Biochemist: The target is a type II toxin-antitoxin system VapC family toxin from Acetobacteraceae.

Target sequence: MSAAGHAGMQGGEVYVIAETVWEITRKAADGKLPPFAPFDDLGFPTFLRERGYKPLAVDWDIAARAATLPPHHRDPMDRMLIATSIATGLPIITNDAAFAAYGVRLVW

Starting nanobody, numbered sequentially: EVKLVESGGGLVQPGGSLRLSCAASGSDSNFLFMGWYRQTPGKQRDLVADIDPFGNPYYGDSVKGRFTISRDNTKNTVYLQMNSLKPEDTAVYYCYGLTLSGNGYWGQGTQVTVSS

Co-folded model of the target and the binder:
């Protein structure tokens, strides 16, 4: 399961963690996601900024928490998203009910 | 697998209207973004509009104010209402979708022709 497209929401704003940007940018570079314009290394960040989406950093404390989460999810990108949600209180945008095992709020 | 099927294209006079539809089907049809690109011969596909799951639209500058995108999440369908059509809107219109899992899909395209 890719972590791409997962984001938190607070006060009507949608946040995207850097790891999601990395994964989408890699897929676009492989020719799998051609809708981004301009088609350069900042294509997806530009796409997000134009739509009002906000960046959200993963700091050292969040990374350490992600490493120690119970093993319901093994994907490092998903674990970063979950740890960010725990740290910030922001819900995760997903239809994957497995994320609920960590006690985070889900919206879809 | 995911399949996107466009409909509603055709020939229309300048100033006229068309409504495009794109229906998504398949096992990975949970789209974060759905929308439309268009392409004229010899050029790259240009963004027309897209829409997120919450109904927030985004429009390319050349269509803003004339086109309206909407989305029915229960039918996995996106719509493009095209008003005040101009000859420069003539193109093949492609539906696209970016899923929650980070996969991108294109439809086969539908021709829109605006000419007197």
């Amino acid at each position: 399961m890719s972590a791409a497209g997962h984001a938190g929401m607070q006060g009507g704003e949608v946040y995207v963690i850097a790891e999601t940007v990395w994964e989408i940018t890699r897929k676009a570079a492989d020719g799998k996601l051609p809708p981004f314009a301009p088609f350069d290394d900042l294509g997806f960040p530009t796409f997000l900024r134009e739509r009002g989406y906000k960046p959200l950093a993963v700091d050292w404390d969040i990374a350490a928490r992600a490493a120690t989460l119970p093993p319901h999810h093994r994907d490092p990108m998903d674990r970063m998203l979950i740890a960010t949600s725990i740290a910030t209180g922001l819900p995760i945008i997903t239809n994957d009910a497995a994320f609920a095992a960590y006690g985070v709020r889900l919206v879809w | 697998e995911v399949k996107l099927v466009e409909s509603g294209g055709g020939l229309v006079q300048p100033g006229g209207s068309l409504r495009l539809s794109c229906a998504a089907s398949g096992s990975d049809s949970n789209f974060l973004f759905m929308g439309w690109y268009r392409q004229t011969p010899g050029k790259q596909r240009d963004l027309v509009a897209d829409i997120d799951p919450f109904g927030n639209p985004y429009y390319g500058d050349s269509v803003k104010g004339r086109f309206t995108i909407s989305r029915d999440n229960t039918k996995n369908t996106v719509y493009l209402q095209m008003n005040s059509l101009k000859p420069e809107d003539t193109a093949v219109y492609y539906c696209y979708g970016l899923t929650l899992s980070g996969n991108g899909y294109w439809g086969q395209g539908t021709q829109v022709t605006v000419s007197s």

Structural biologist: All structures and binding changes here are computer predictions, not laboratory measurements.

Biochemist: The first candidate is L32I/F33L. The binder's L32 has no steady contact, while F33 lies against target F47, R51 and Y53. Does this variant bind more tightly than the starting design?

Structural biologist: No, less tightly, by prediction. The isoleucine reaches target A4, but the new leucine keeps only target F47. Losing the ring's reach may be the cost, though the mutations aren't separated. The starting design remains the running best.

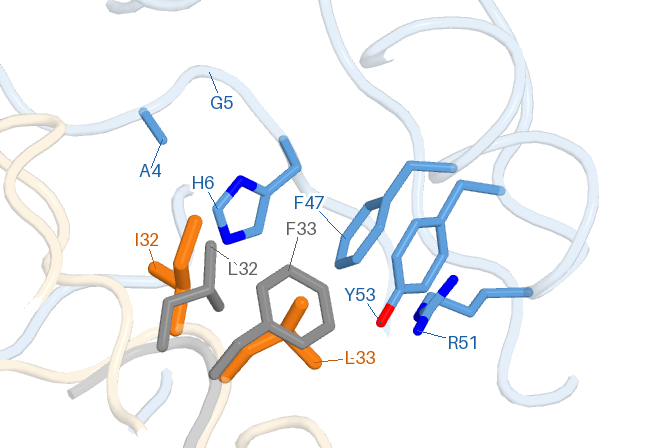
L32I/F33L near target A4, F47, R51 and Y53, with old side chains gray, new ones orange and target residues blue. Here and below, any dashes link polar atoms that lie close in one sampled model; the text counts only contacts that most of the models share.

Biochemist: In P53I/Y58K, the proline rests on target W108, and the tyrosine contacts target E50 and R51, hydrogen bonding to E50. Does this bind more tightly than the running best?

Structural biologist: No, predicted binding is essentially unchanged, so neither mutation is kept. Both replacements touch the same partners, and the lost hydrogen bond to E50 appears dispensable.

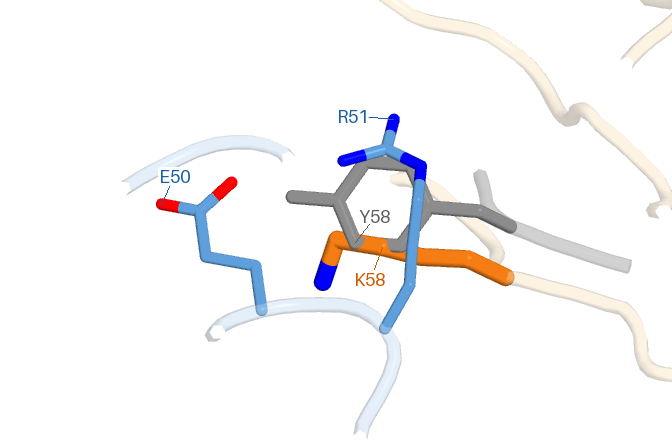
Y58K beside target E50 and R51.

Biochemist: Binder F31 grazes target W108, L100 rests against it, and L32 has no regular partner. Any binding benefit from F31P/L32I/L100N?

Structural biologist: No predicted benefit, no harm, and the running best stands. I32 meets target M1, I93 and W108, while N100 hydrogen bonds to the target backbone at M1, S2 and I93. These gains may simply offset the leucine's lost packing.

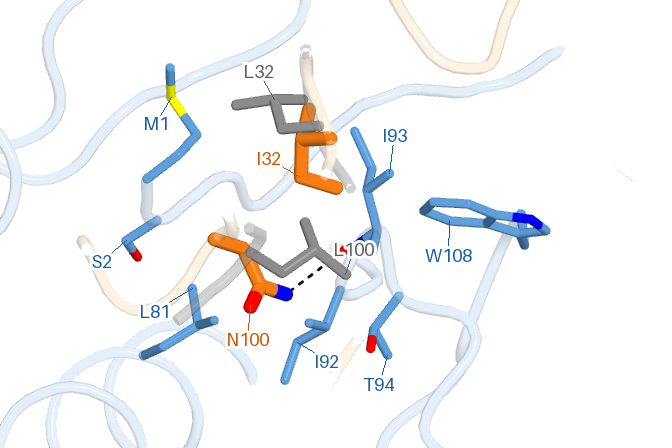
L32I and L100N near target M1, S2, I93 and W108, with the old binder overlaid on the new pose.

Biochemist: L98F/L100Y replaces leucines touching target L33 and W108, respectively. Does it retain less affinity than the running best?

Structural biologist: Yes, it is predicted to retain less, and is dropped. F98 meets target I24 and F39, and Y100 meets target I93 and W108. The rings may be awkwardly bulky, but the contacts alone don't explain the loss.

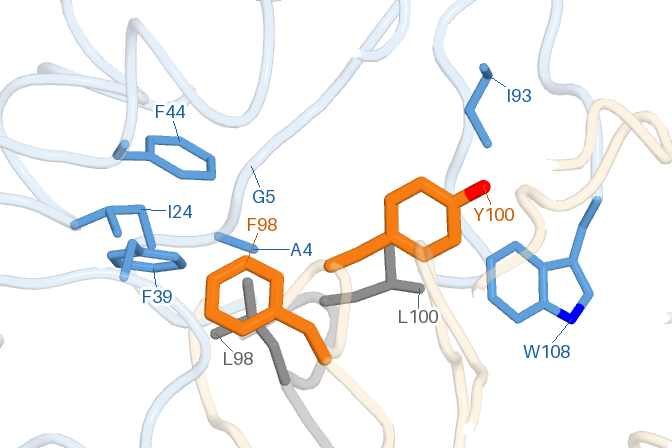
L98F/L100Y among target I24, F39, I93 and W108.

Biochemist: Take D50V/P53I/Y58R. Binder D50 forms a salt bridge with target R51, P53 touches target W108, and Y58 contacts target E50 and R51. Does the variant bind more tightly?

Structural biologist: No, less tightly in the model, so it is set aside. The pose shifts, bringing V50 and R58 to target P38, and I53 to target V14, Y53 and I93. Removing the salt bridge while placing another positive charge near target R51 plausibly hurts.

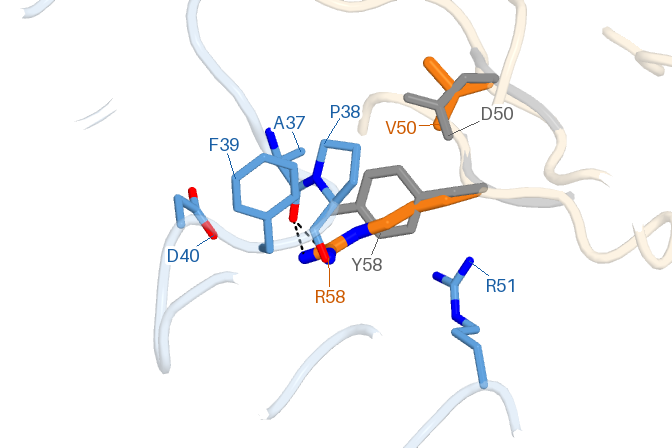
D50V and Y58R near target A37, P38 and R51, with the old binder overlaid on the new pose.

Biochemist: With N30G/P53I/F54L, the original asparagine hydrogen bonds to target N95 and, like the proline, touches target W108. The phenylalanine covers target M9, V14 and I93. Is binding tighter?

Structural biologist: No, computed binding is about the same, and nothing carries forward. G30 only skims the target, L54 keeps target V14 and I93, and I53 adds target I93. That extra hydrophobic contact may compensate for the losses.

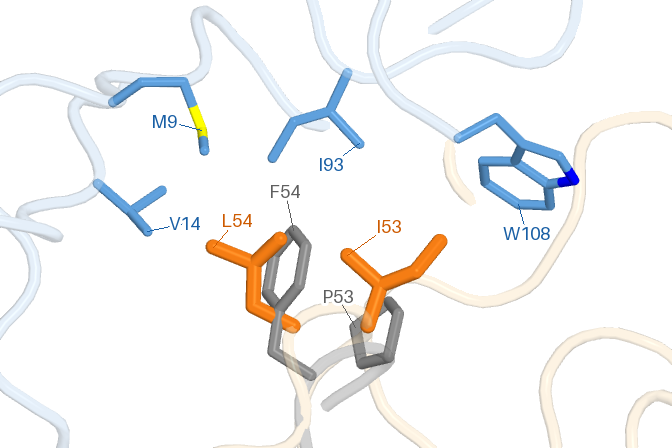
P53I and F54L beside target M9, V14, I93 and W108.

Biochemist: Binder Y58 contacts target E50 and R51, and S101's backbone hydrogen bonds to target K27. Any benefit from Y58D/S101M?

Structural biologist: None. It's a large predicted liability and is discarded. No reliable pose emerges, so the new contacts are unknown. Aspartate might be repelled by target E50, but the methionine could also contribute.

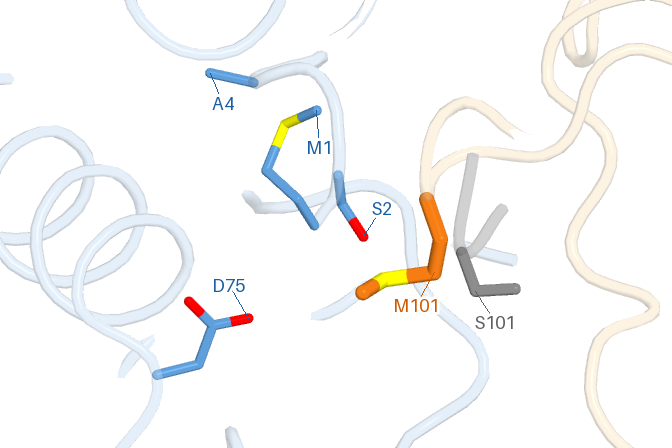
S101M with target M1, S2, A4 and D75.

Biochemist: In N30L/Y96W, the asparagine bonds to target N95 and touches target W108, while the tyrosine brushes target F47. Does this retain less affinity?

Structural biologist: No, it retains about the same predicted affinity and isn't adopted. L30 keeps both partners without the hydrogen bond, and W96 settles against target F47. That bond may matter little, or the added packing may replace it.

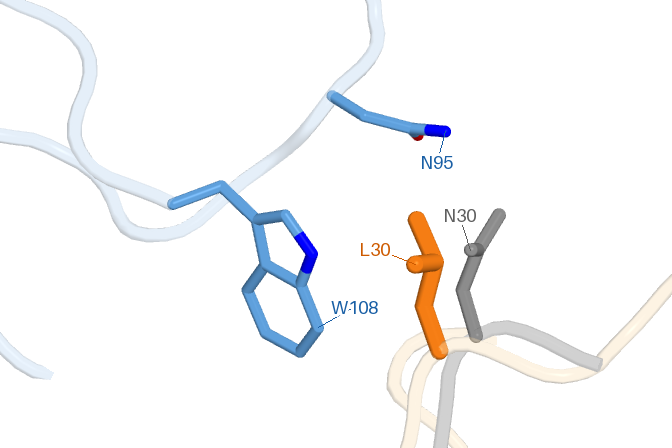
N30L beside target N95 and W108.

Biochemist: Next is P53M/Y96L/N103M. The proline touches target W108, the tyrosine grazes target F47, and the asparagine grazes target K27 and L33. Does it bind more tightly?

Structural biologist: No, just as tightly in the prediction, so the running best stays. M53 adds target I93, L96 has no steady partner, and M103 hardly reaches target L33. Binder position 53 seems able to accommodate a longer hydrophobic chain.

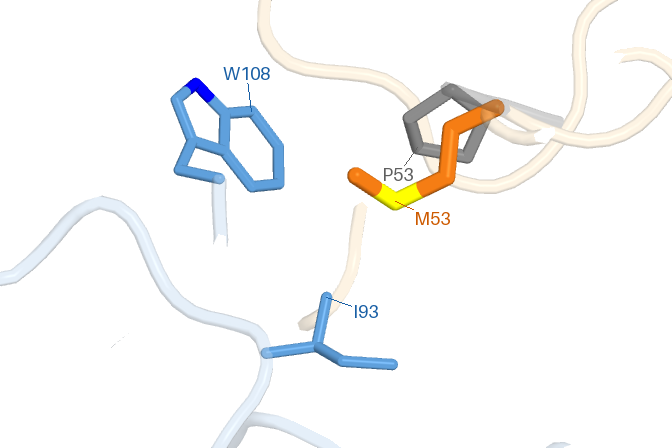
P53M beside target I93 and W108.

Biochemist: Consider Y58Q/G102Y/G104E. Binder Y58 contacts target E50 and R51, G102's backbone bonds to target K27, and G104 skims target L33. Is it tighter than the running best?

Structural biologist: No; predicted binding is far weaker, and it is rejected. The pose is too uncertain to assign contacts. Replacing two glycines with a large ring and a charge might disturb CDR3, the third binding loop, though Y58Q could share the blame.

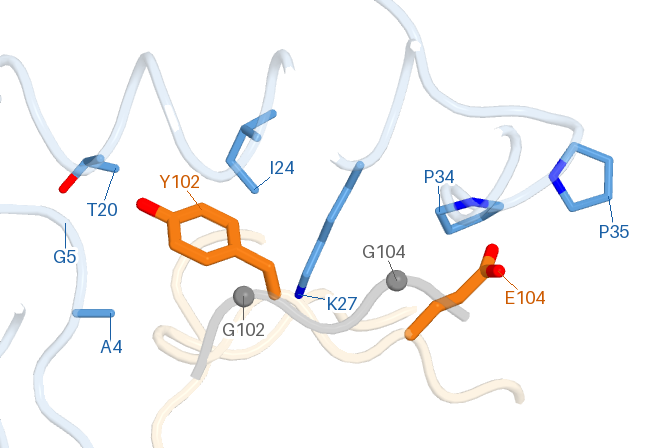
G102Y and G104E with target T20, I24, K27 and P34.

Biochemist: Binder D52 hydrogen bonds to target Y53, while binder P53 and L100 both touch target W108. Any benefit from D52K/P53M/L100M?

Structural biologist: None. It's a predicted liability and isn't kept. The binder shifts, both methionines meet target I93 instead of W108, and K52 bonds to target R51's backbone. Lysine still touches target Y53 but cannot accept a hydrogen bond as aspartate can, which may contribute.

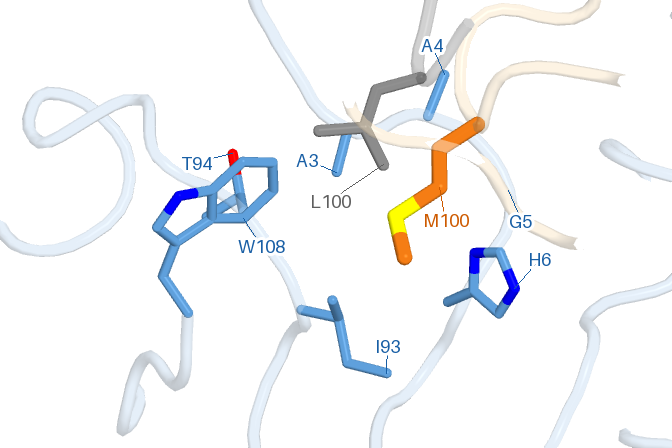
L100M near target A4, H6, I93 and W108.

Biochemist: F31I/G102P replaces a phenylalanine grazing target W108 and the glycine bonded to target K27. Does it retain less affinity?

Structural biologist: No, modelled affinity is about level, leaving the running best in place. I31 remains peripheral. P102 keeps the bond and adds target E23 and I24, but binder S101 loses its own bond to K27, perhaps cancelling the gain.

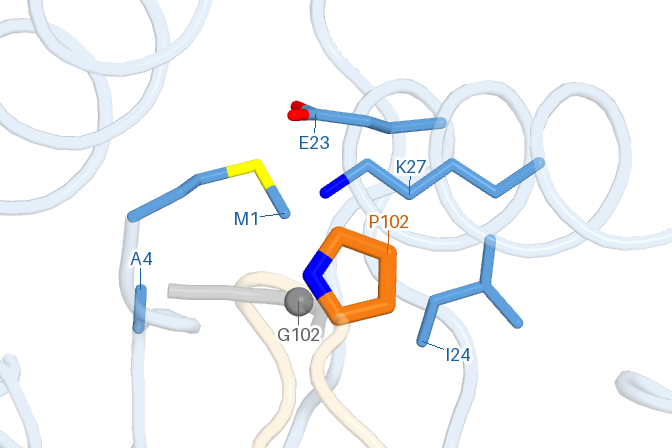
G102P beside target E23, I24 and K27.

Biochemist: In L98I/G102S/G104L, binder L98 touches target L33, G104 only brushes it, and G102 bonds to target K27. Does this variant bind more tightly?

Structural biologist: Yes, more tightly by prediction, and it becomes the running best. I98 nestles against target F36, F39 and F47, and L104 against target P34, F36 and F39. S102 keeps the backbone bond, touches target I24 and hydrogen bonds to target E23. Covering the phenylalanine cluster with aliphatic side chains probably helps by shielding it from water, although no single mutation can take the credit.

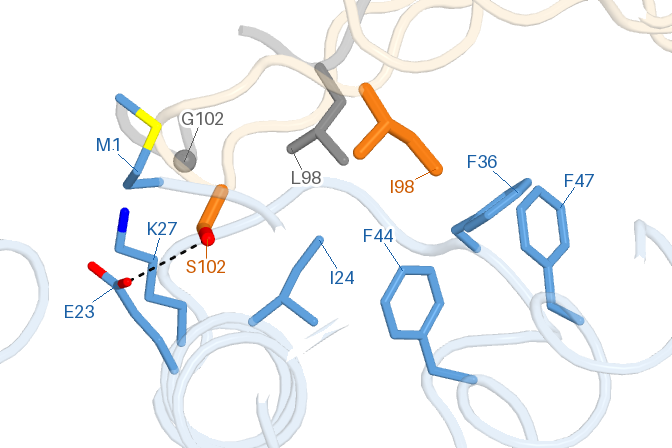
L98I and G102S among target E23, I24, K27, F36 and F47.

Biochemist: On that background comes D50N/Y96F/I98F. Binder D50 pairs with target R51, Y96 now touches target F36, and I98 sits on the phenylalanine cluster. Is binding tighter?

Structural biologist: No; it is predicted to be much weaker, so the candidate is dropped. There is no trustworthy pose to inspect. Neutralizing the salt bridge and crowding position 98 are both plausible causes, echoing earlier losses with D50V and L98F.

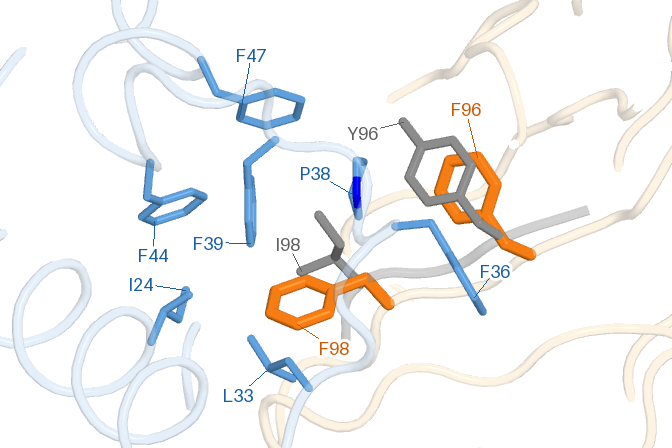
Y96F and I98F with target F36, P38, F39 and F47.

Biochemist: Binder Y58 now lies against target E50 and R51 without a hydrogen bond, and L100 touches target W108. Any benefit from Y58F/L100W?

Structural biologist: None. The model makes it a liability, and it isn't kept. F58 preserves its contacts and W100 adds target I93, but binder P53 loses target W108 and S101 loses its bond to target K27. The bulky tryptophan may displace its neighbors.

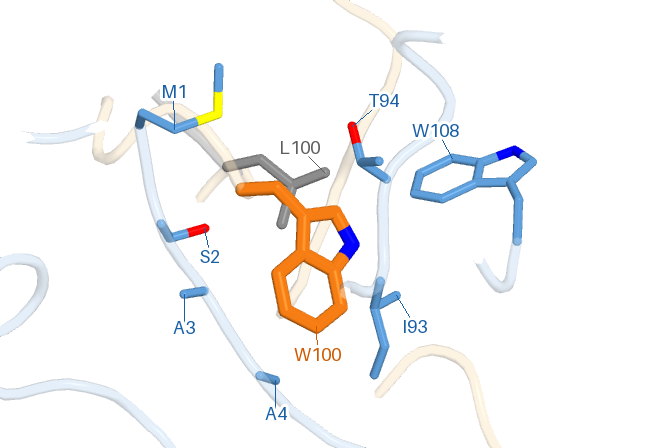
L100W near target M1, I93 and W108.

Biochemist: With L32W/Y58F, the leucine scarcely reaches target Y53, and the tyrosine lies against target E50 and R51. Does this retain less affinity than the running best?

Structural biologist: No, it holds more predicted affinity and becomes the running best. W32 contacts target V16, T20, F44, L48 and Y53, hydrogen bonding to that tyrosine. F58 keeps the same partners. Filling an underused hydrophobic pocket is the likeliest explanation, though the tryptophan isn't assessed alone.

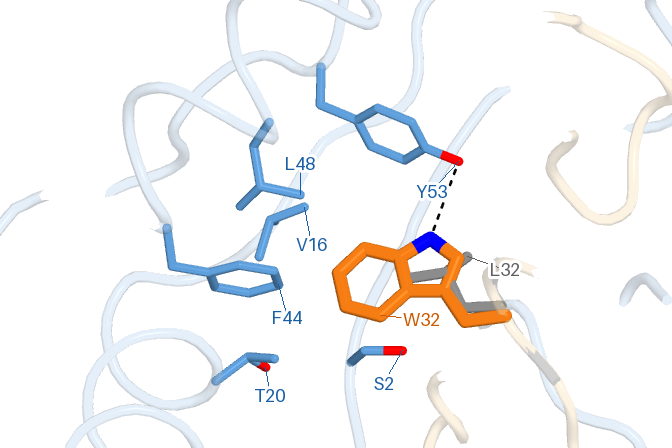
L32W among target V16, T20, F44, L48 and Y53.

Biochemist: W32F/S102F replaces that pocket tryptophan and the serine touching target E23, I24 and K27. Does it bind more tightly?

Structural biologist: No, less tightly in the prediction, so both originals stay. The pose shifts, F32 touches only target Y53 and I93, and F102 spreads over target M1, S2, T20, I24 and F44 without bonding to K27. The smaller ring at 32 cannot donate tryptophan's hydrogen bond and probably fills the pocket less well.

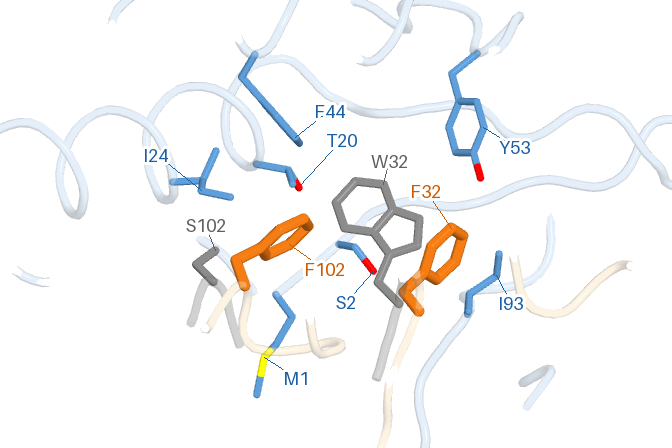
W32F/S102F near target T20, I24, F44, Y53 and I93.

Biochemist: In N30R/P53F, the asparagine now hydrogen bonds to target T94 and N95, and the proline rests on target W108. Is this tighter than the running best?

Structural biologist: No; computed binding is weaker, and it is set aside. R30 touches target W108 but makes none of those hydrogen bonds, and F53 finds no steady partner. Both may be too large to reproduce the original fit.

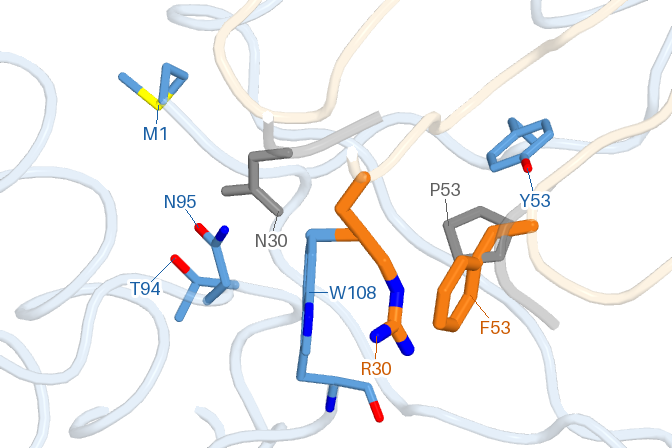
N30R/P53F near target T94, N95 and W108.

Biochemist: Binder F54 covers target V14 and I93, and L100 touches target M1, I93 and W108. Any benefit from F54L/L100W?

Structural biologist: None. It's a predicted liability, and the running best stands. L54 loses target V14. W100 adds target A3, but binder Y37, Y96 and I98 all lose target F36. Extra bulk at 100 may again unsettle packing elsewhere.

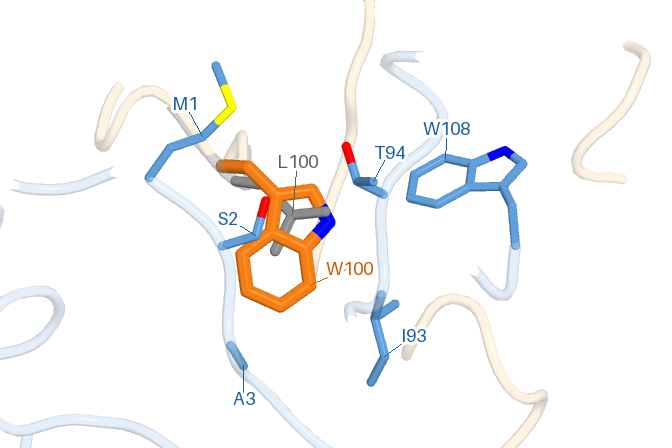
L100W near target M1, A3, I93 and W108.

Biochemist: Which design is best overall?

Structural biologist: The one carrying L32W/Y58F/L98I/G102S/G104L. It is predicted to bind far better than the start, with moderate confidence in its interface.

Final sequence: EVKLVESGGGLVQPGGSLRLSCAASGSDSNFWFMGWYRQTPGKQRDLVADIDPFGNPFYGDSVKGRFTISRDNTKNTVYLQMNSLKPEDTAVYYCYGITLSSNLYWGQGTQVTVSS

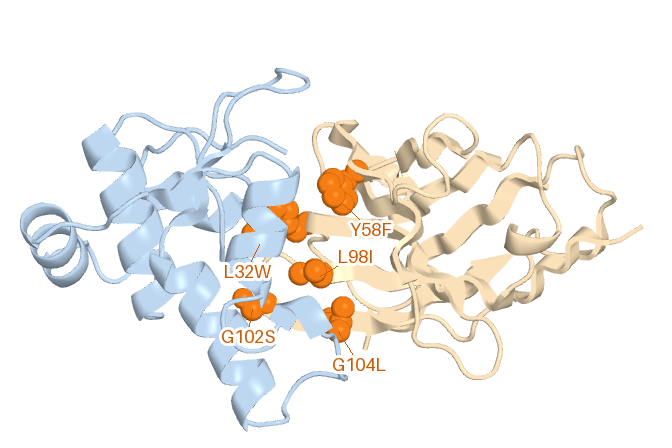
The final complex, with the target pale blue, the binder pale orange and side chains that differ from the start as orange spheres.

Biochemist: What does this target want from a binder?

Structural biologist: The predictions favor covering two hydrophobic patches with well-fitted side chains. Tryptophan at binder position 32 suits the pocket around target V16, F44, L48 and Y53. Aliphatic I98 and L104 cover target F36 and F39, supported by binder Y37, Y96 and W106. The binder's F33 and F54 extend the packing to target F47, V14 and I93, and its ring at 58 needs no hydroxyl.

Around those patches, they favor polar anchors: D50 for target R51, D52 for target Y53, N30 for target T94 and N95, and backbone bonds from S101 and S102 to target K27.

They disfavor candidates that remove the negative charge at binder position 50 or 52, shrink W32 or F33, or put aromatic rings at 98 or 100. Those mutations always come with others, so individual blame is an inference, but a larger side chain with more contacts is no guarantee of better predicted binding.